The target is an Lcl C-terminal domain-containing protein from Campylobacterota: MKSMVCLFFLIFFVQTMSAKCTKSFSLVQNNAEVYDKKTGLIWSRCTHGMSWKNGVGCVGEIELLTLKEARKIEQTNKKWRLPSIDELASLVDVACKDYPIDSTVFPDIDSDEGESTYWSRTTYLSNEETKEMPSLFYTMDFMQARVDAHTQGIAYKIRWVRNKK

The starting design is a 76-residue minibinder: SMSPEAKKIIKNLKKLLKNGLDPEEIKEVLEEVKEEYKKPVVKVLIFQILKKLKSGDSHEIKKLMDHLIDIIIESS

Here is the predicted structure of the unmutated complex.
Amino acid sequence: MKSMVCLFFLIFFVQTMSAKCTKSFSLVQNNAEVYDKKTGLIWSRCTHGMSWKNGVGCVGEIELLTLKEARKIEQTNKKWRLPSIDELASLVDVACKDYPIDSTVFPDIDSDEGESTYWSRTTYLSNEETKEMPSLFYTMDFMQARVDAHTQGIAYKIRWVRNKK
Amino acid sequence: SMSPEAKKIIKNLKKLLKNGLDPEEIKEVLEEVKEEYKKPVVKVLIFQILKKLKSGDSHEIKKLMDHLIDIIIESS
């Protein structure tokens, strides 16, 4: 029947025409946390300073932290830690439609400034020819999928992470 | 203690930084990096370098290659 073939083609066509991320996540802890089975990591769904509310999204205001401030919070928090640059990079998905990260899973990525930059705990290892410069640490900008390094006194966003046991 | 493969890749990347940024030579070395290093951050850095090769921003390419070298050393 030609009609059934057309219907099957339309269903298949709709599925293949959808622009979508290639990485798959599970929402856990009443949708407030993001589980990545491939890495075994659990991420805070909302950037530090905000909290997830079902039916609303991330509520509150983002709190920018220097890396020193973030480490102090990390020391008093038994649940969360700072991610490495490699862990932040594992969230990058260039196949996503709007940003190189799934903005349905992480709805607080967009920024009026055209950047959405997050601290990592990973040190940039300067070559031995560098003078007595302050240590630099890697960041990830999720709007451009851009890796860069900065002094720890600059305030950036924090996305908390933990291992799933 | 770096592997012989890592030392070769780092030497080639440093040569490119020193001698000039020939796009075809950069692409060749980045293929070697891609084959040897499967880490997400390496994939992102390669993506950034290839993107900047199209725009011809040599200062940004040099900075990204330096970050790639640093990450490879850390991974070794």

Two binder helices meet the target. Helix 3 lies against the target's helical residues I85, D86, A89 and S90, reaching loop residues V92 and V94 and the strand around A145 and V147. Helix 4 covers the target's Y124, L125 and Y138 and forms salt bridges with its R146 and D148. Every structure and binding effect here is computed, so however plausible, none is a measurement.

Each variant changes the binder and is compared with the reference, the best design so far.

What happens with P40→L, Q48→E and D70→L together?

Prediction: this variant is expected to be a much weaker binder. It has no reliable pose, so only the old contacts can guide us. Binder P40 rests on target D86, A89 and S90, Q48 hydrogen-bonds to the target's strand backbone, and D70 to its L125 and Y138. Glutamate lacks glutamine's hydrogen-bond donor, which may matter, but the three changes cannot be separated.

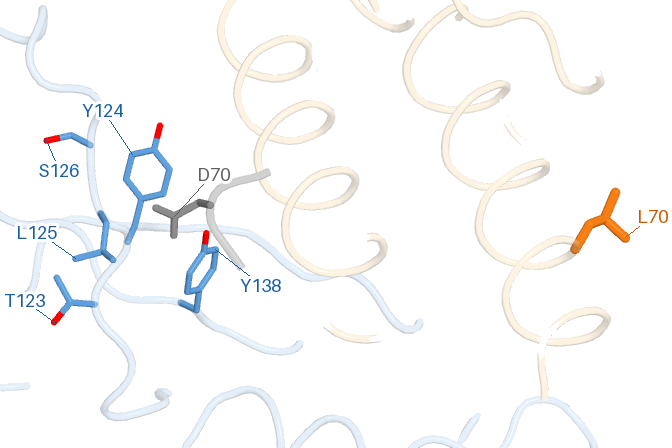
D70→L laid onto the earlier pose near target Y124, L125 and Y138, with the old side chain gray, the new one orange and target residues blue. In every panel, a dashed line is a polar contact in that particular model; a bond that most other predictions lack is treated as absent in the text.

How about K39→L, L45→H and H67→N?

Prediction: a much weaker binder is expected, again with no dependable pose. In the reference, binder K39 touches target D86, L45 meets target V147, and H67 lies against the target's Y124 and Y138. Putting a polar group beside the valine and removing a ring beside the tyrosines are both possible costs.

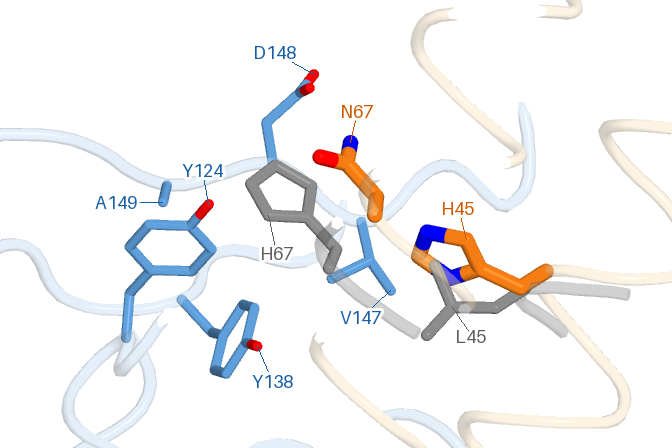
H67→N and L45→H with target Y124, Y138 and V147.

What does I71→F do on its own?

Prediction: it is expected to make a plainly weaker binder. Binder I71 touches target Y138, and phenylalanine keeps that contact while also reaching target I85. The added contact does not explain the loss, though the rigid ring may fit this space poorly.

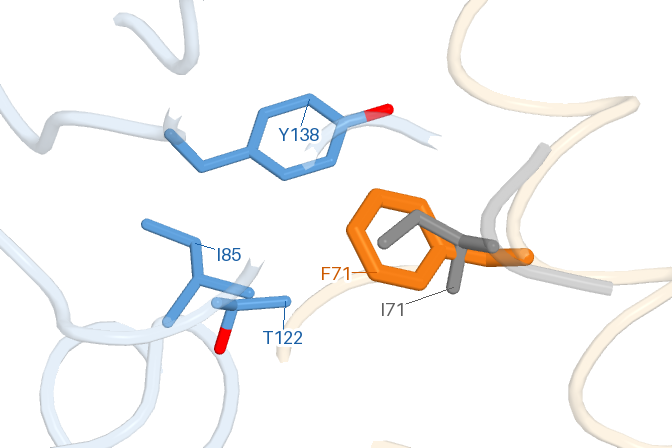
I71→F with target I85, T122 and Y138.

Suppose we combine V44→A with F47→Y?

Prediction: the pair is expected to give a much weaker binder. Binder V44 nestles against target A89, V92 and A145, whereas alanine only grazes M140, A145 and V147. Either ring at binder position 47 meets target V94. Binder V41 also loses target A89, and Q48 its hydrogen bond to the backbone of target A145. An underfilled hydrophobic patch at position 44 is the likelier cause.

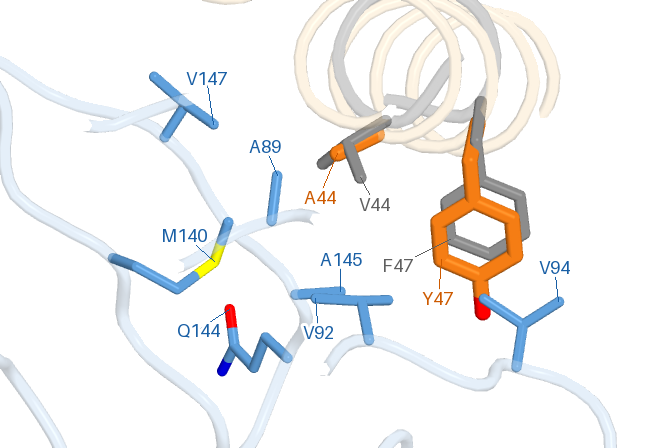
V44→A and F47→Y with target A89, V92, V94 and A145.

Where does D70→A leave us?

Prediction: the variant is expected to be about as strong a binder as the reference, which stays. Alanine still touches target Y124 but gives up the aspartate's hydrogen bonds to target Y138 and the L125 backbone. Binder D66 loses its hydrogen bond to target Y124, while H67 gains one to target D148. Perhaps the lost bonds bring little net benefit, since water can satisfy the same groups.

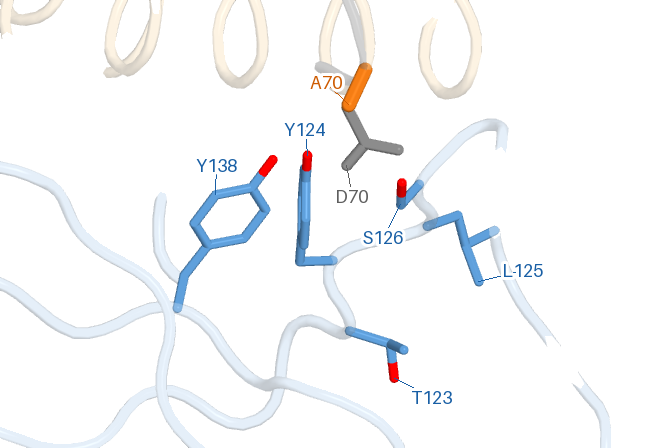
D70→A with target Y124, L125 and Y138.

What follows from V41→I with L45→V?

Prediction: we expect a much weaker binder. Isoleucine at binder position 41 keeps the valine's contacts with target I85, D86 and A89 and adds V147, which the shortened residue 45 still touches. Binder V44 gains target M140, but I71 loses target Y138. The contacts offer no clear cause, although valine at 45 has less reach than leucine and suits a helix less well.

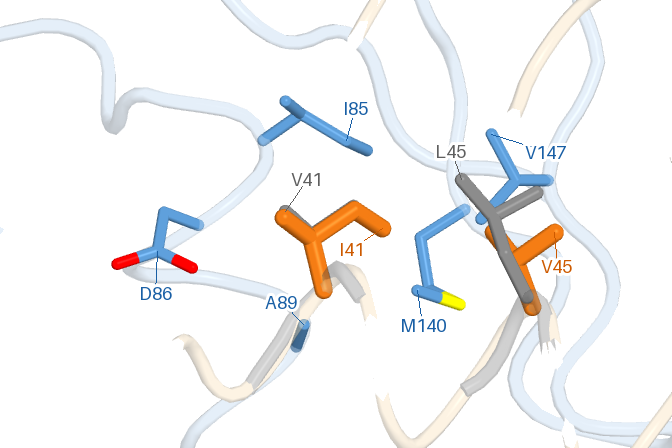
V41→I and L45→V with target I85, D86, A89 and V147.

And if we make K15→S, K39→M and F47→Y?

Prediction: this variant is expected to be a stronger binder, and it becomes the reference with all three changes. Binder position 15 has no lasting target contact either way. Methionine at 39 only brushes target D86, where lysine lay against it, and Y47 meets target V94 as phenylalanine did. These contacts do not explain the gain. Still, Y47 is evidently acceptable, which points further toward V44→A in the earlier pairing.

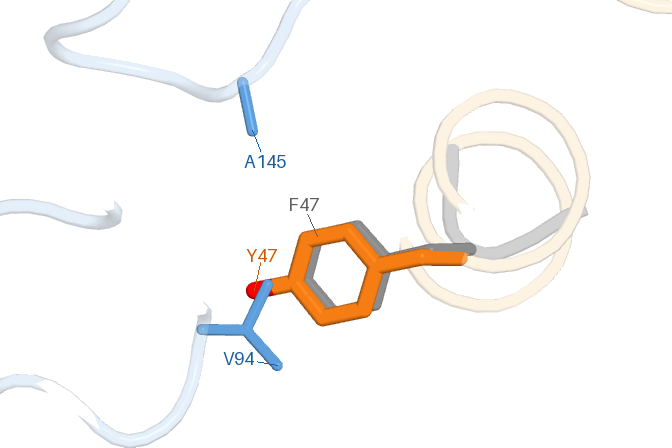
F47→Y with target V94 and A145.

What comes of V44→F, I71→V and I73→T?

Prediction: a much weaker binder is expected, and no convincing pose emerges. Phenylalanine needs far more room than binder V44 takes beside target A89 and V92, while valine shortens the binder side chain that reaches target Y138. Binder I73 has no regular target contact. Crowding is plausible, but no single change is isolated.

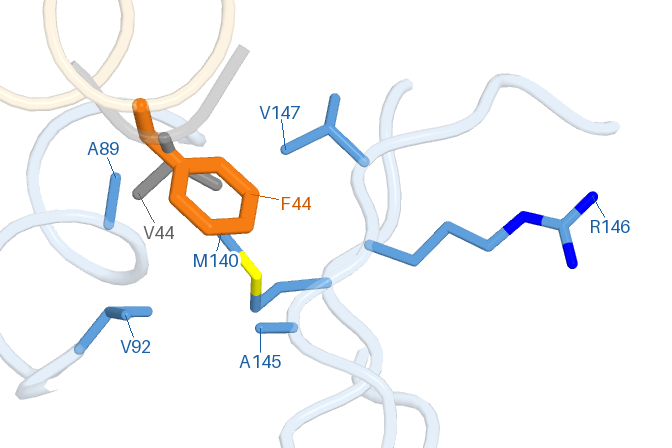
V44→F with target A89, V92 and A145.

What is the effect of H67→F alone?

Prediction: it is expected to yield a stronger binder, and F67 enters the reference. The binder's histidine touches target Y124 and Y138. Phenylalanine keeps both and extends to target V147, D148 and A149. Here the credit belongs to one change, probably because a larger, nonpolar ring better fills the space between the tyrosines and the strand.

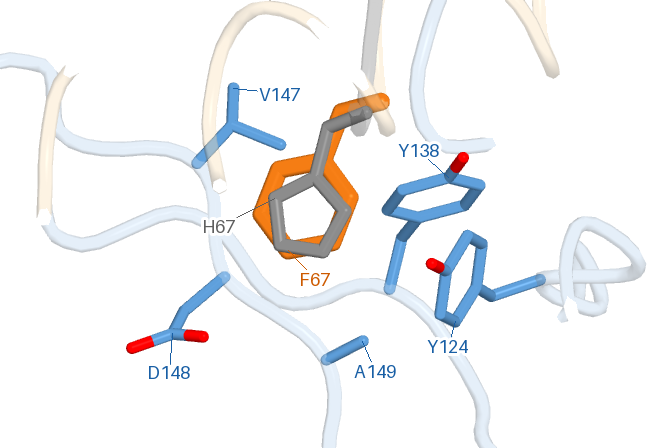
H67→F with target Y124, Y138, V147, D148 and A149.

How does K14→T fare alongside V44→F?

Prediction: the result is expected to be a much weaker binder. Binder position 14 stays clear of the target. F44 adds target M140, R146 and V147 but loses A89. Binder M39 settles against target D86, while Q48 loses its contact with target A145 and its hydrogen bond to the Q144 backbone. The ring seems to disturb its neighbours, and with the alanine result this suggests a site sized for valine.

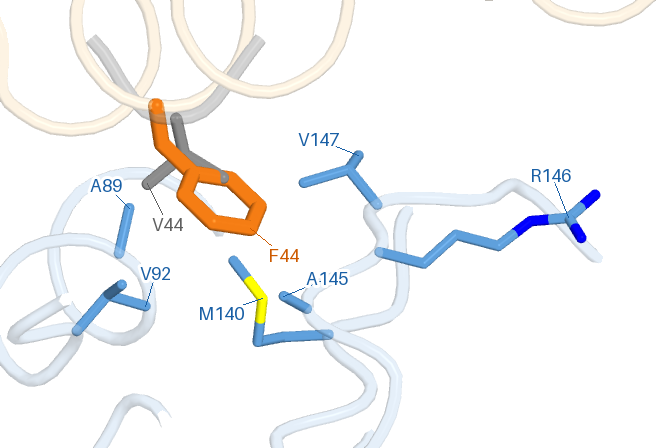
V44→F with target A89, V92, M140, A145 and V147.

What should we expect of M39→G plus D70→Y?

Prediction: together they are expected to make a much weaker binder. Glycine at binder position 39, like methionine, hardly meets target D86. Y70 lies against target Y124 and L125 without the aspartate's hydrogen bonds. Alanine shed those bonds at no evident cost, so tyrosine's bulk, or glycine loosening the loop before helix 3, is a better guess.

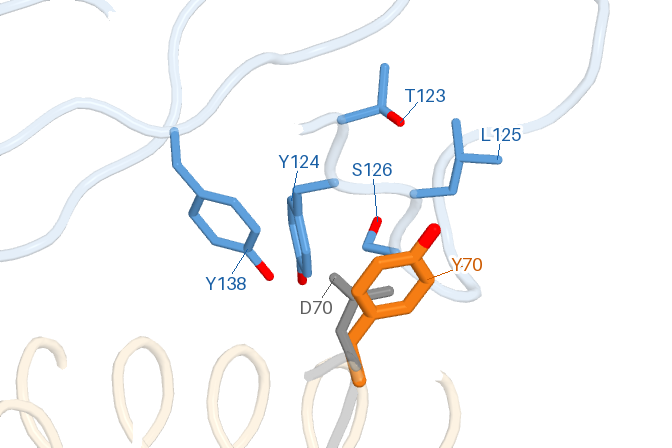
D70→Y with target Y124, L125 and Y138.

What does D70→A do now that the reference carries F67?

Prediction: it is expected to be neither a stronger nor a weaker binder, and the reference stands. Alanine again keeps only target Y124, dropping the hydrogen bonds to target L125 and Y138. Binder K63 also no longer sits close to the like charge of target R146. The aspartate looks dispensable in both settings.

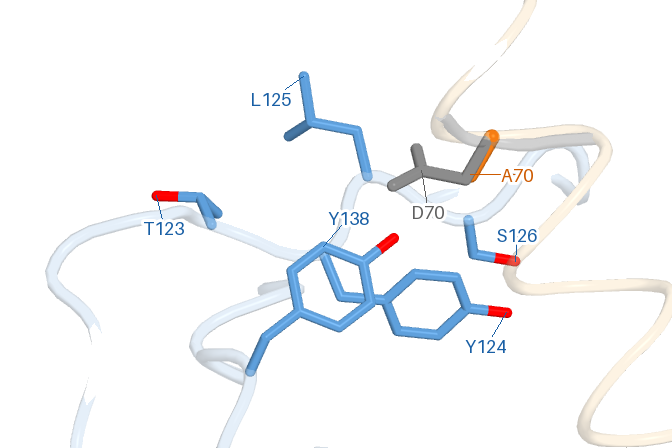
D70→A with target Y124, L125 and Y138.

What about E25→K together with V41→I?

Prediction: a stronger binder is expected, and both changes pass into the reference. Binder position 25 makes no persistent target contact. I41 retains target I85, D86 and A89, along with the backbone hydrogen bond to D86, and adds V147, while binder V44 loses target A145. The extra methyl group may fill a hydrophobic gap, though the charge reversal could contribute. This casts suspicion on L45→V in the earlier pairing with I41.

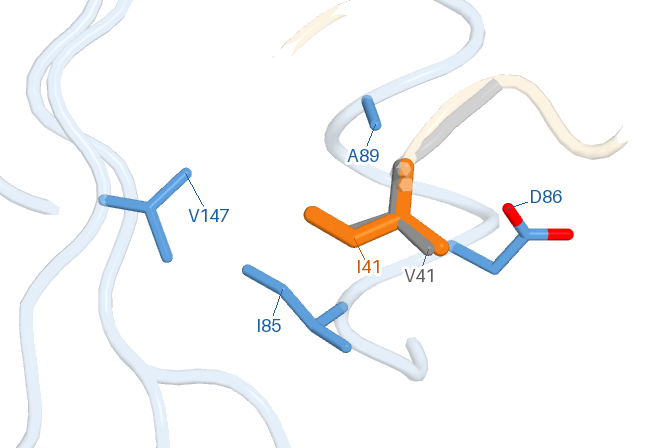
V41→I with target I85, D86, A89 and V147.

How does the design respond to E74→V?

Prediction: the variant is expected to be an essentially equal binder, so the reference keeps E74. That glutamate only skims target T122, T123 and L125, and valine skims just L125. The position seems too peripheral for a hydrophobic side chain to gain much.

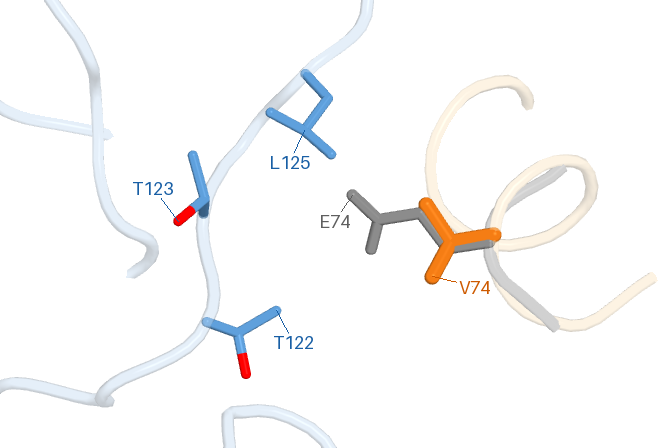
E74→V with target T122, T123 and L125.

And what of D70→N with E74→D?

Prediction: we expect a binder of about the same strength, and neither change is kept. Binder N70 touches target Y124 but lacks the aspartate's hydrogen bonds, and D74 just grazes target T123. Binder D66 gains packing and a hydrogen bond with target Y124, which may compensate.

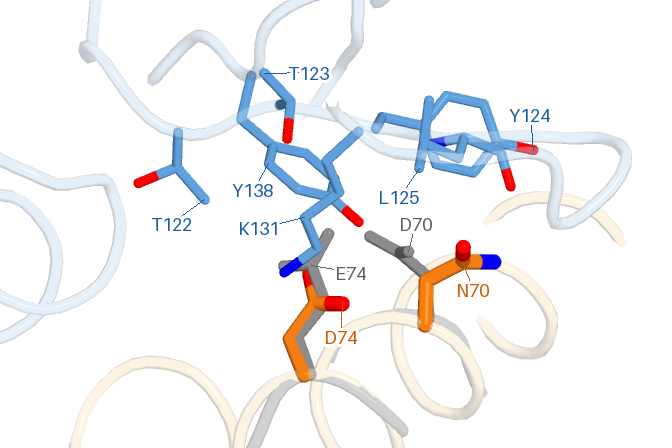
D70→N and E74→D with target T123, Y124, L125 and Y138.

The best design overall carries K15→S, E25→K, K39→M, V41→I, F47→Y and H67→F. It has a confidently modelled interface and is expected to be a much stronger binder than the start: SMSPEAKKIIKNLKSLLKNGLDPEKIKEVLEEVKEEYKMPIVKVLIYQILKKLKSGDSHEIKKLMDFLIDIIIESS

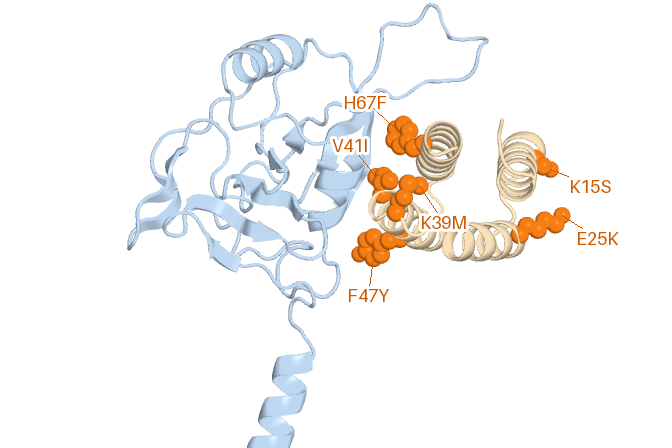
The whole final complex, with the target pale blue, the binder pale orange and side chains that differ from the start as orange spheres.

So what does this target want? The predictions favor closely fitted hydrophobic side chains on binder helix 3: isoleucine at 41 against target I85, A89 and V147, valine at 44 against A89 and V92, leucine at 45 against V147, and an aromatic ring at 47 over V94. The favored design also keeps P40 on the target's helix and Q48 hydrogen-bonded to its strand backbone, though neither is tested alone.

On binder helix 4, the clearest predicted gain is phenylalanine at 67, between target Y124, Y138 and the strand from V147 to A149, with isoleucine beside it at 71. Binder E60 and K63 keep their salt bridges to target R146 and D148, but their worth is untested. Binder position 70 tolerates alanine or asparagine, and 74 valine or aspartate.

The predictions argue against phenylalanine at binder position 71 and, less directly because other changes come along, against shrinking or enlarging 44, making 45 shorter or polar, and putting a bulky residue at 70. Above all they favor fit, since a side chain that touches more of the target does not always improve the predicted binding.